# Shaping a minibinder for flagellar protein YvyF

The target is the flagellar protein YvyF from Halobacillus, or possibly one domain of it.

Target sequence: MGELANCSRCNGLFLKGSSTVCPECRKQEEKDFHIVYAFLRKKQNRTATVEEIEVETGVSERQIRQFVKQKRLHPVHFPNLSYGCEKCGAAIIEDRLCDSCKESIQKGLHVRERNASLEAKKEQQEREETNRTYYSW

Its binding site spans helices and loops, where aromatic side chains lie among many positively charged ones. The binder is a 71-residue miniprotein that meets this site with two helices and the loop between them.

Starting binder sequence: SDYFVEMVEAILKDIYEDDDEDPDFPFEDIYYMIKEQADKYSDKQVRRMFRLLRYYRKKFYIKRKLKKLLN

In silico complex, binder last:
């Protein structure tokens, strides 16, 4: 069964199945795909960037990147749909960083959070040990 | 849900009707597009899309050969 969710395109409530968009937006999504593909398949447009496609077709950059993520548009056939990771330069189709760089940053944050928690525990234990060694006066 | 099948047919028709189309258009792109989405559709719908692909690819090839002969 589906869960109630907000449509990622119109923010309306719908019963989410396999799709992140409501049925009405799914219909428009297919129309948008046709427009984008009709533009890209032209020889002179085949190397267009996502930004150029948005300007020429009116279909949002977010929607175009969704088509790439869904494997409906392949960077092998449309080479300028990908761009470089800001940290390592690897070819990516979304976000500022590739998955490897994102994992590296998240790993560093987790270590930092763990160290802060261990320092708090250490400080509490030191206070408890000081109290335990106190002779009753 | 039939909008994808209609879109595939529309794309193939557009490619065939385009006078300035790349003579080496990679129909493999459309083949893979259908294949990647095939599990979301009935066997009948998938077979229809591949029939349309073969039909328009053949028409495109014939049209291209005729244009070469006339030029």
């Amino acid at each position: 069964m589906g869960e109630l969710a907000n449509c990622s395109r119109c923010n309306g409530l719908f019963l989410k199945g396999s799709s992140t968009v409501c049925p009405e937006c799914r219909k428009q999504e297919e129309k948008d795909f046709h427009i984008v593909y009709a533009f890209l398949r032209k020889k002179q447009n085949r190397t267009a960037t996502v930004e150029e496609i948005e300007v020429e077709t009116g279909v949002s950059e977010r929607q175009i990147r969704q088509f790439v993520k869904q494997k409906r548009l392949h960077p092998v056939h449309f080479p300028n749909l990908s761009y470089g990771c800001e940290k390592c330069g690897a070819a990516i189709i979304e976000d500022r960083l590739c998955d490897s760089c994102k994992e590296s940053i998240q790993k560093g944050l987790h270590v930092r959070e763990r160290n802060a928690s261990l320092e708090a525990k250490k400080e509490q234990q030191e206070r408890e040990e000081t109290n335990r060694t106190y002779y009753s006066w | 849900s039939d909008y994808f099948v209609e879109m595939v047919e529309a794309i193939l028709k557009d490619i065939y009707e385009d006078d300035d189309e790349d003579p080496d258009f990679p129909f493999e792109d459309i083949y893979y597009m259908i294949k990647e989405q095939a599990d979301k559709y009935s066997d009948k719908q998938v077979r229809r899309m591949f029939r349309l692909l073969r039909y328009y690819r053949k028409k495109f090839y014939i049209k291209r050969k005729l244009k070469k002969l006339l030029n």

All structures and changes in binding described here come from computation, not from measurement.

## Design 1

Q: In the binder's first helix, I15 rests against target R41. Does I15Q hurt binding?

A: No, predicted binding is essentially unchanged. Q15 hydrogen-bonds to R41, while binder E21 loses its salt bridge to that arginine, so the two changes may cancel. The starting design remains the running best.

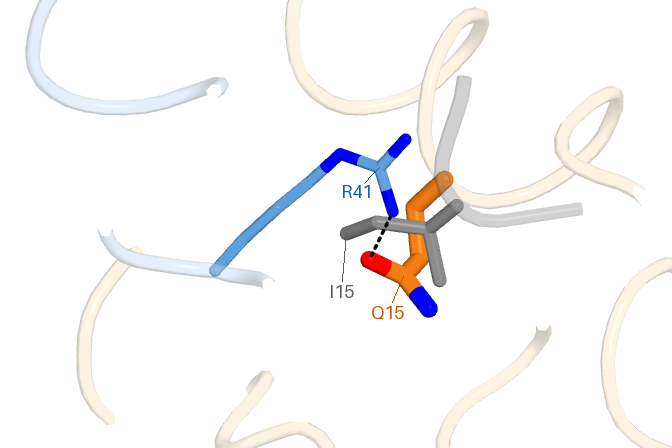
I15Q beside target R41, with the old side chain gray, the new one orange and target residues blue. Only one of the repeated predictions is pictured each time, with dashes for its possible hydrogen bonds; a bond that most other predictions lack is treated as absent in the text.

## Design 2

Q: Binder loop residue E21 forms a salt bridge with target R41. Does E21I help or hurt?

A: It hurts predicted binding badly, and no reliable bound arrangement emerges. Isoleucine removes a negative charge that probably suits this basic patch.

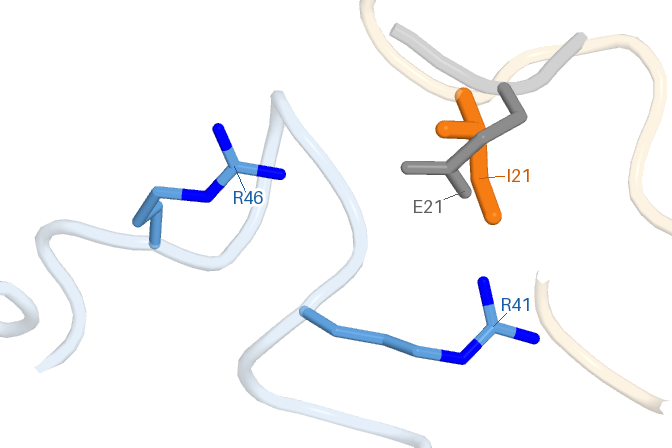
E21I overlaid on the earlier pose, near target R41 and R46.

## Design 3

Q: How does I15K, which replaces the isoleucine lying against target R41, affect affinity?

A: Predicted affinity drops sharply, and the binder cannot be placed with confidence. Since glutamine is tolerated here, the likely problem is lysine's positive charge beside the arginine.

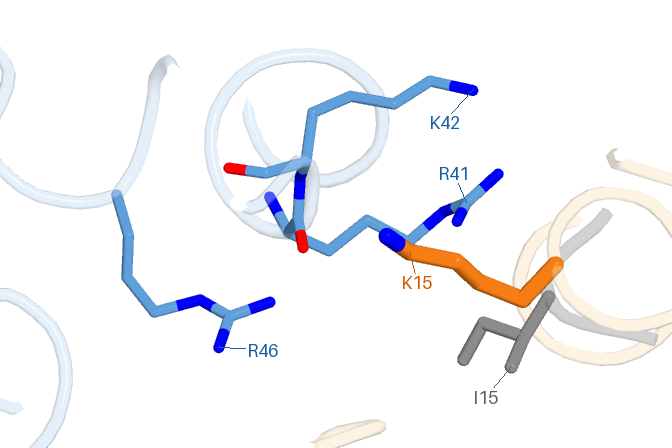
I15K overlaid on the earlier pose, near target R41, K42 and R46.

## Design 4

Q: In the binder's second helix, F25, D29 and M33 touch target R41, H77 and F33, respectively. Would F25Q, D29L and M33W together be a gain or a loss?

A: A large predicted loss, with no dependable model of the complex. Losing an aromatic ring, losing a charge or adding bulk could each contribute.

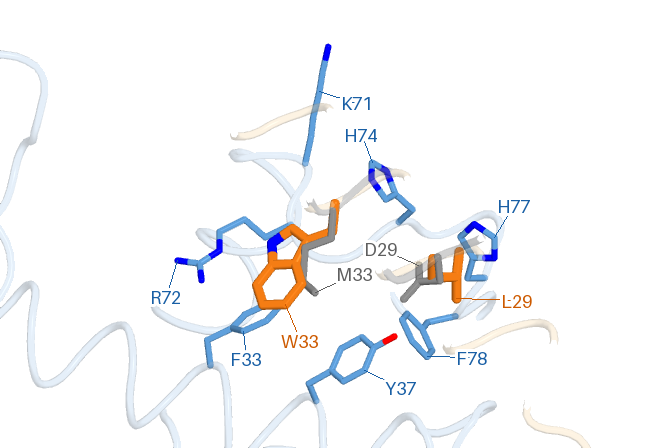
D29L and M33W overlaid on the earlier pose, near target F33, Y37 and H77.

## Design 5

Q: D14, in the binder's first helix, hydrogen-bonds to target H34. If only improved binders are worth making, does D14W qualify?

A: It doesn't; predicted binding falls steeply, leaving the binder's position uncertain. The bulky ring may sacrifice the hydrogen bond and crowd the site.

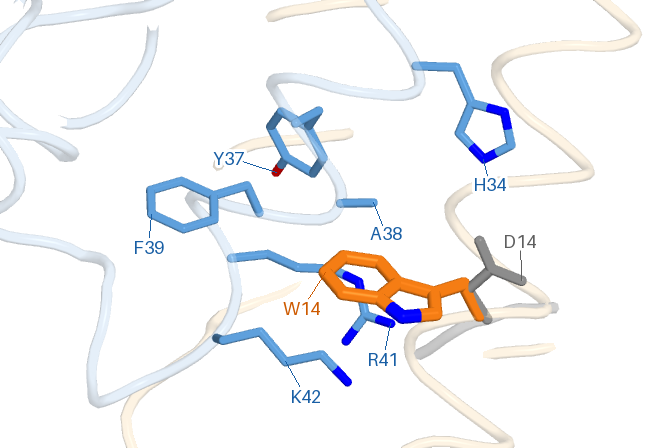
D14W overlaid on the earlier pose, near target H34, Y37 and R41.

## Design 6

Q: Binder M33 sits against target F33. What does M33Y alone do to complex formation?

A: Complex formation is predicted to be strongly disfavored, and no convincing pose appears. Flexible methionine may fit where a rigid ring cannot, which is also consistent with the design containing M33W.

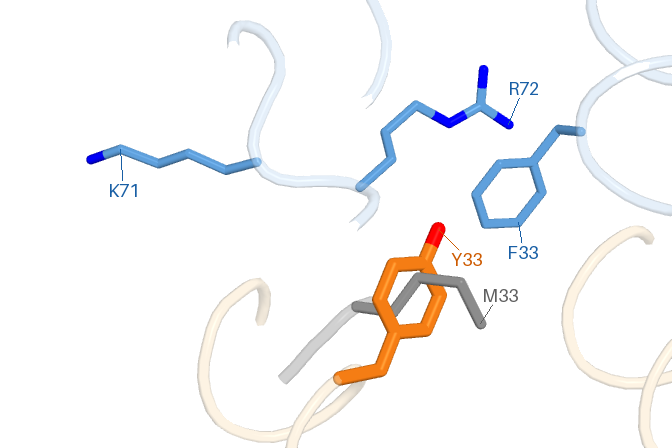
M33Y with target F33, K71 and R72.

## Design 7

Q: Early in the binder's first helix, F4 leans on target R72. Does F4W hurt binding?

A: No, computed binding stays about level. W4 only grazes target E30 and R72, and binder F25 loses contact with target R41. The larger ring seems to add nothing and is not kept.

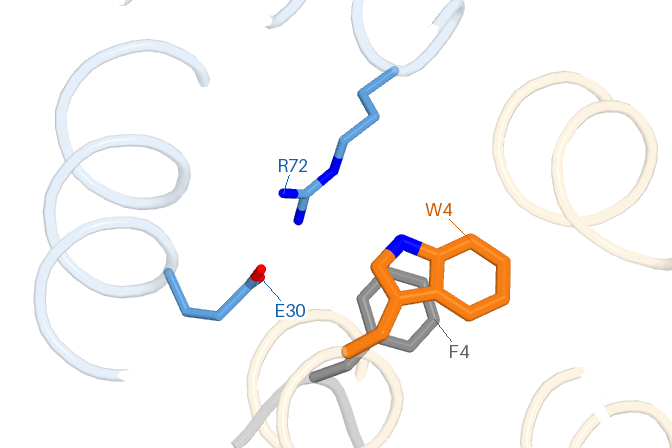
F4W with target E30 and R72.

## Design 8

Q: E21D shortens the binder loop side chain that pairs with target R41. Does it help or hurt?

A: It helps predicted binding, and this design becomes the running best. D21 makes no consistent contact with the target, so contacts do not explain the gain. Aspartate may suit the loop's shape while preserving its negative charge.

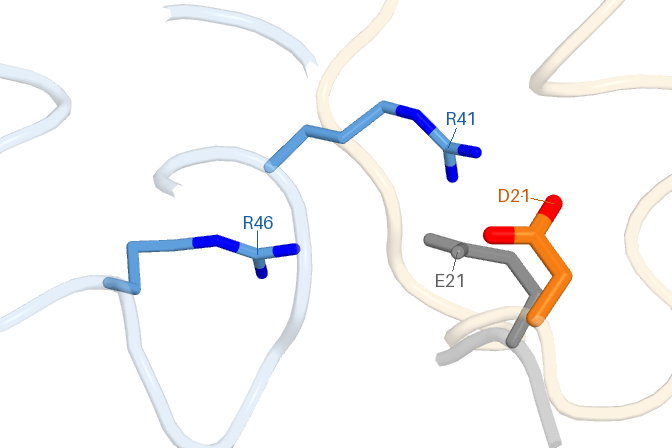
E21D with target R41 and R46.

## Design 9

Q: Binder D18, in the first helix, forms salt bridges with target R41 and K42. In the second helix, D29 now touches target Y37, H77 and F78, hydrogen-bonding to the first two, and binder E36 touches target K71. How do D18E, D29Y and E36L together affect affinity?

A: Predicted affinity increases, and all three join the running best. E18 keeps the R41 bridge, and L36 keeps the K71 contact. Y29 lies against the same three target rings and hydrogen-bonds to the backbone of target R72 and H74.

Elsewhere, binder D20 gains a bridge to target R41, binder F25 moves from R41 to target R46 and H77, and binder D14 loses a backbone hydrogen bond with R41. Tyrosine plausibly suits the aromatic cluster, but this design cannot apportion the credit.

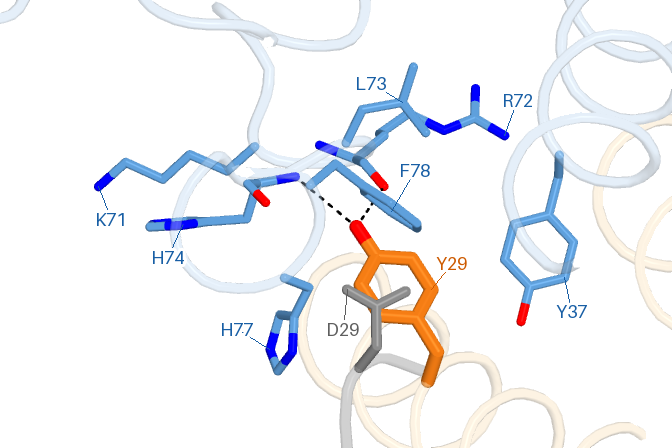
D29Y with target Y37, R72, H74, H77 and F78.

## Design 10

Q: Binder E18 pairs with target R41. Would E18P be a gain or a loss?

A: A heavy predicted loss, with no trustworthy pose. Proline removes the charge and cannot donate a backbone hydrogen bond, so it may distort the first helix.

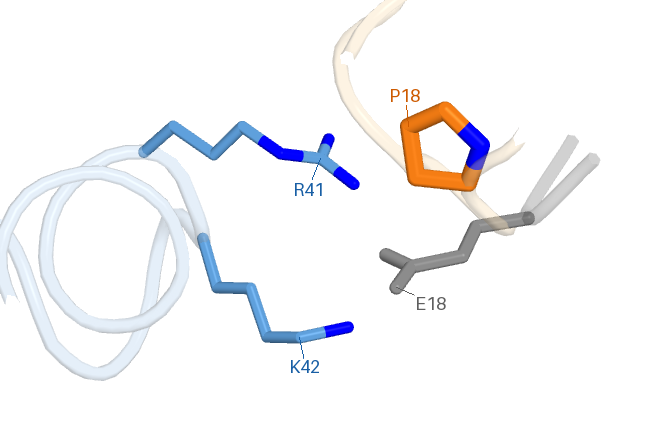
E18P with target R41 and K42.

## Design 11

Q: Binder F4 now contacts target E30 and R72. On a budget reserved for improvements, does F4Y qualify?

A: It doesn't; modelled binding is far weaker. Y4 keeps both contacts, and binder Y41 gains a hydrogen bond to target R26, while binder P26 loses its hold on target Y37 and R41. The local contacts do not explain so large a drop, though the binder may have shifted.

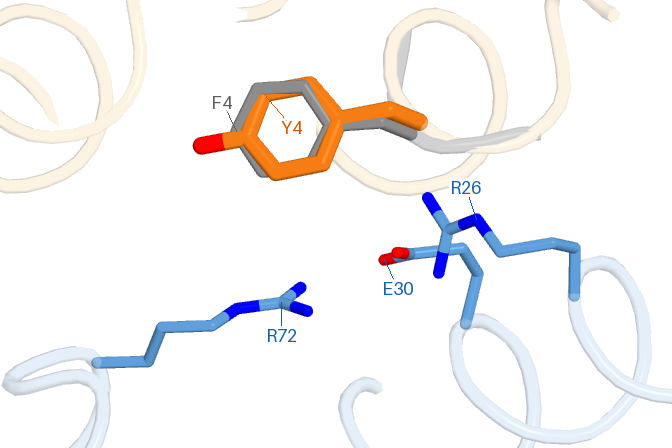
F4Y near target R26, E30 and R72, with the old binder overlaid on the new pose.

## Design 12

Q: Binder F4 touches target E30 and R72, binder Y29 the aromatic cluster, and binder L36 target K71. What do F4Y, Y29E and L36G together do to complex formation?

A: It is predicted to be much less favorable. E29 hydrogen-bonds to target Y37, touches H77 and pairs with R46, while G36 only brushes target Q70 and K71. Binder D20 and D22 lose their bridges to target R41 and R46, respectively. F4Y is already damaging alone, so the cost of the others is unclear.

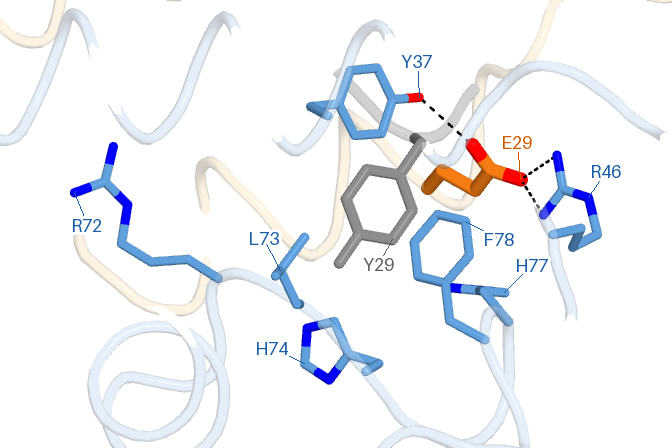
Y29E with target Y37, R46, H77 and F78.

## Design 13

Q: P26, in the binder's second helix, touches target R41 and makes a backbone hydrogen bond to target Y37. Does P26S hurt binding?

A: No, it is predicted to help, and it enters the running best. S26 keeps the hydrogen bond but leaves R41. Binder D21 and D22 now touch target K43, with D21 hydrogen-bonding to its backbone, while binder F4 loses target R72. Removing the rigid proline may let the neighboring loop settle against the target.

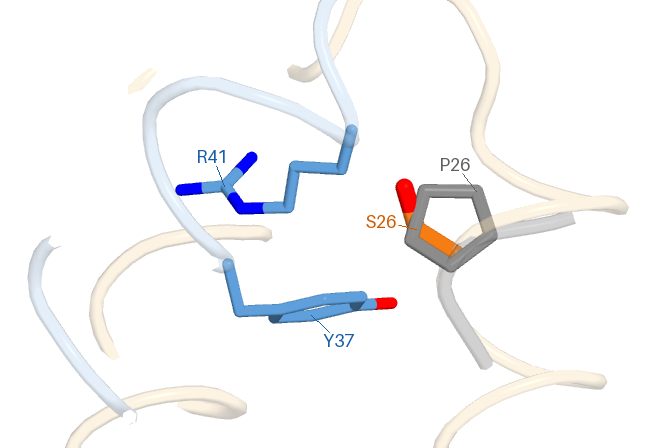
P26S with target Y37 and R41.

## Design 14

Q: With binder D21 now touching target K43 and bonded to its backbone, does D21I help or hurt?

A: It hurts computed binding. I21 rests on target R41 instead, binder D20 loses its bridge there, and binder D22 leaves target K43. This loop position again appears to prefer an acidic side chain.

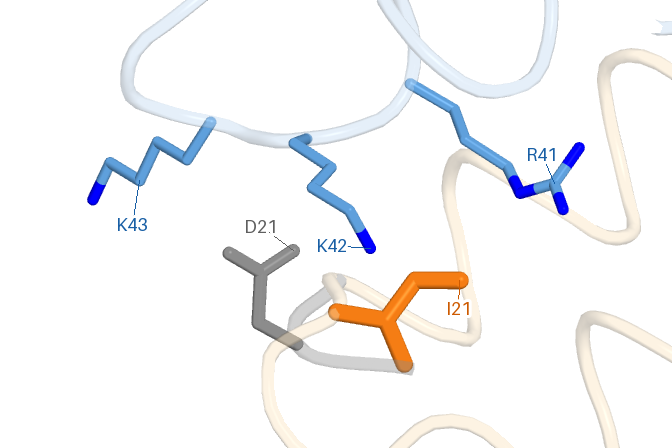
D21I with target R41, K42 and K43.

## Design 15

Q: In the running best, E18 bridges to both target R41 and K42. How does E18Q affect affinity?

A: There is no discernible effect on predicted affinity, and E18 stays. Q18 hydrogen-bonds to R41, suggesting that a neutral polar contact is enough here.

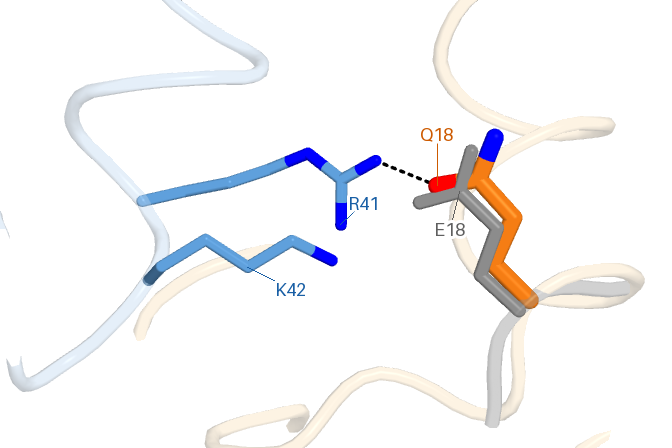
E18Q with target R41 and K42.

## Design 16

Q: Binder Y29 nestles among target Y37, H77 and F78 and bonds to the backbone of target R72 and H74. Would Y29E alone be a gain or a loss?

A: A large predicted loss, with no clear bound arrangement. This isolates the tyrosine's importance: glutamate probably replaces neither its ring packing nor its backbone bonds.

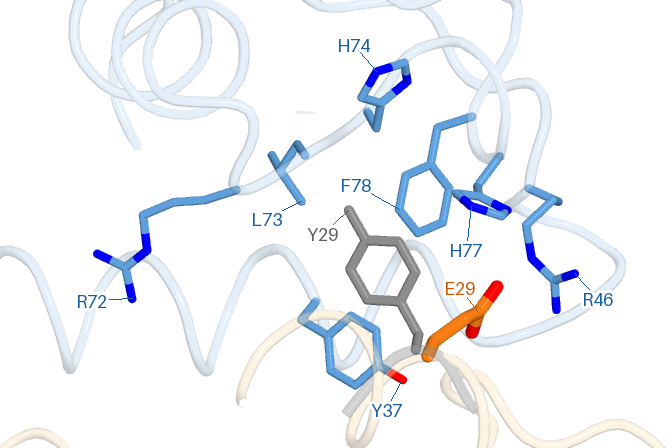
Y29E overlaid on the earlier pose, near target Y37, H74, H77 and F78.

## Design 17

Q: Binder S26 hydrogen-bonds through its backbone to target Y37. If only tighter binders make the cut, does S26W qualify?

A: It doesn't; expected binding falls sharply. W26 touches target Y37, L40, R41 and F78, but binder I15 loses target R41, E18 its bridge to target K42, and D21 its bond to target K43. The large ring probably displaces the loop and first helix.

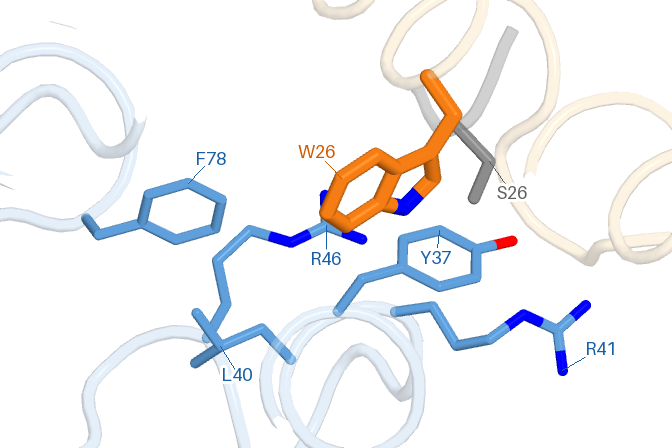
S26W with target Y37, L40, R41 and F78.

## What YvyF wants from a binder

The overall best is design 13, carrying D18E, E21D, P26S, D29Y and E36L. It is predicted to bind far better than the start, with a confidently modelled interface.

Final binder sequence: SDYFVEMVEAILKDIYEEDDDDPDFSFEYIYYMIKLQADKYSDKQVRRMFRLLRYYRKKFYIKRKLKKLLN

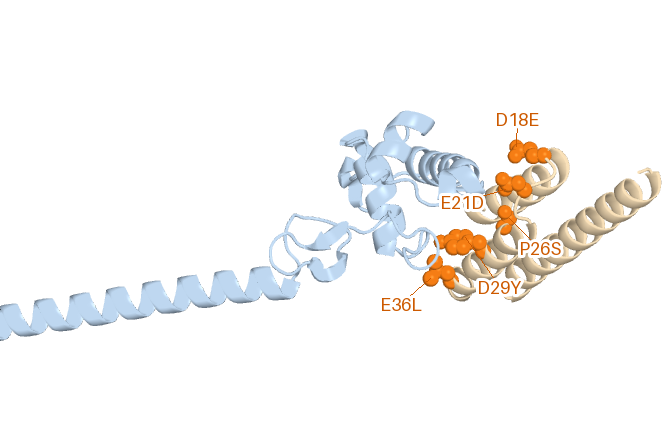
The final complex, with the target pale blue, the binder pale orange and the substituted side chains as orange spheres.

The predictions favor tyrosine at binder position 29, where it reaches both the target's aromatic cluster and its backbone. Binder M7, I11 and M33 supply nonpolar packing around target F33, while binder D14 hydrogen-bonds to target H34. Leucine at binder position 36 fits against target K71 and R72, though its own contribution is untested.

Opposite target R41, K42, K43 and R46, the predictions favor an acidic binder loop of D20, D21 and D22. They also favor a small serine at binder position 26, and accept glutamate or glutamine at 18 and isoleucine or glutamine at 15.

On the binder, they argue against lysine at 15, proline at 18, isoleucine at 21, glutamate at 29, tyrosine at 4 or 33, and tryptophan at 14 or 26. A side chain that touches more of the target can still weaken predicted binding when contacts around it are lost.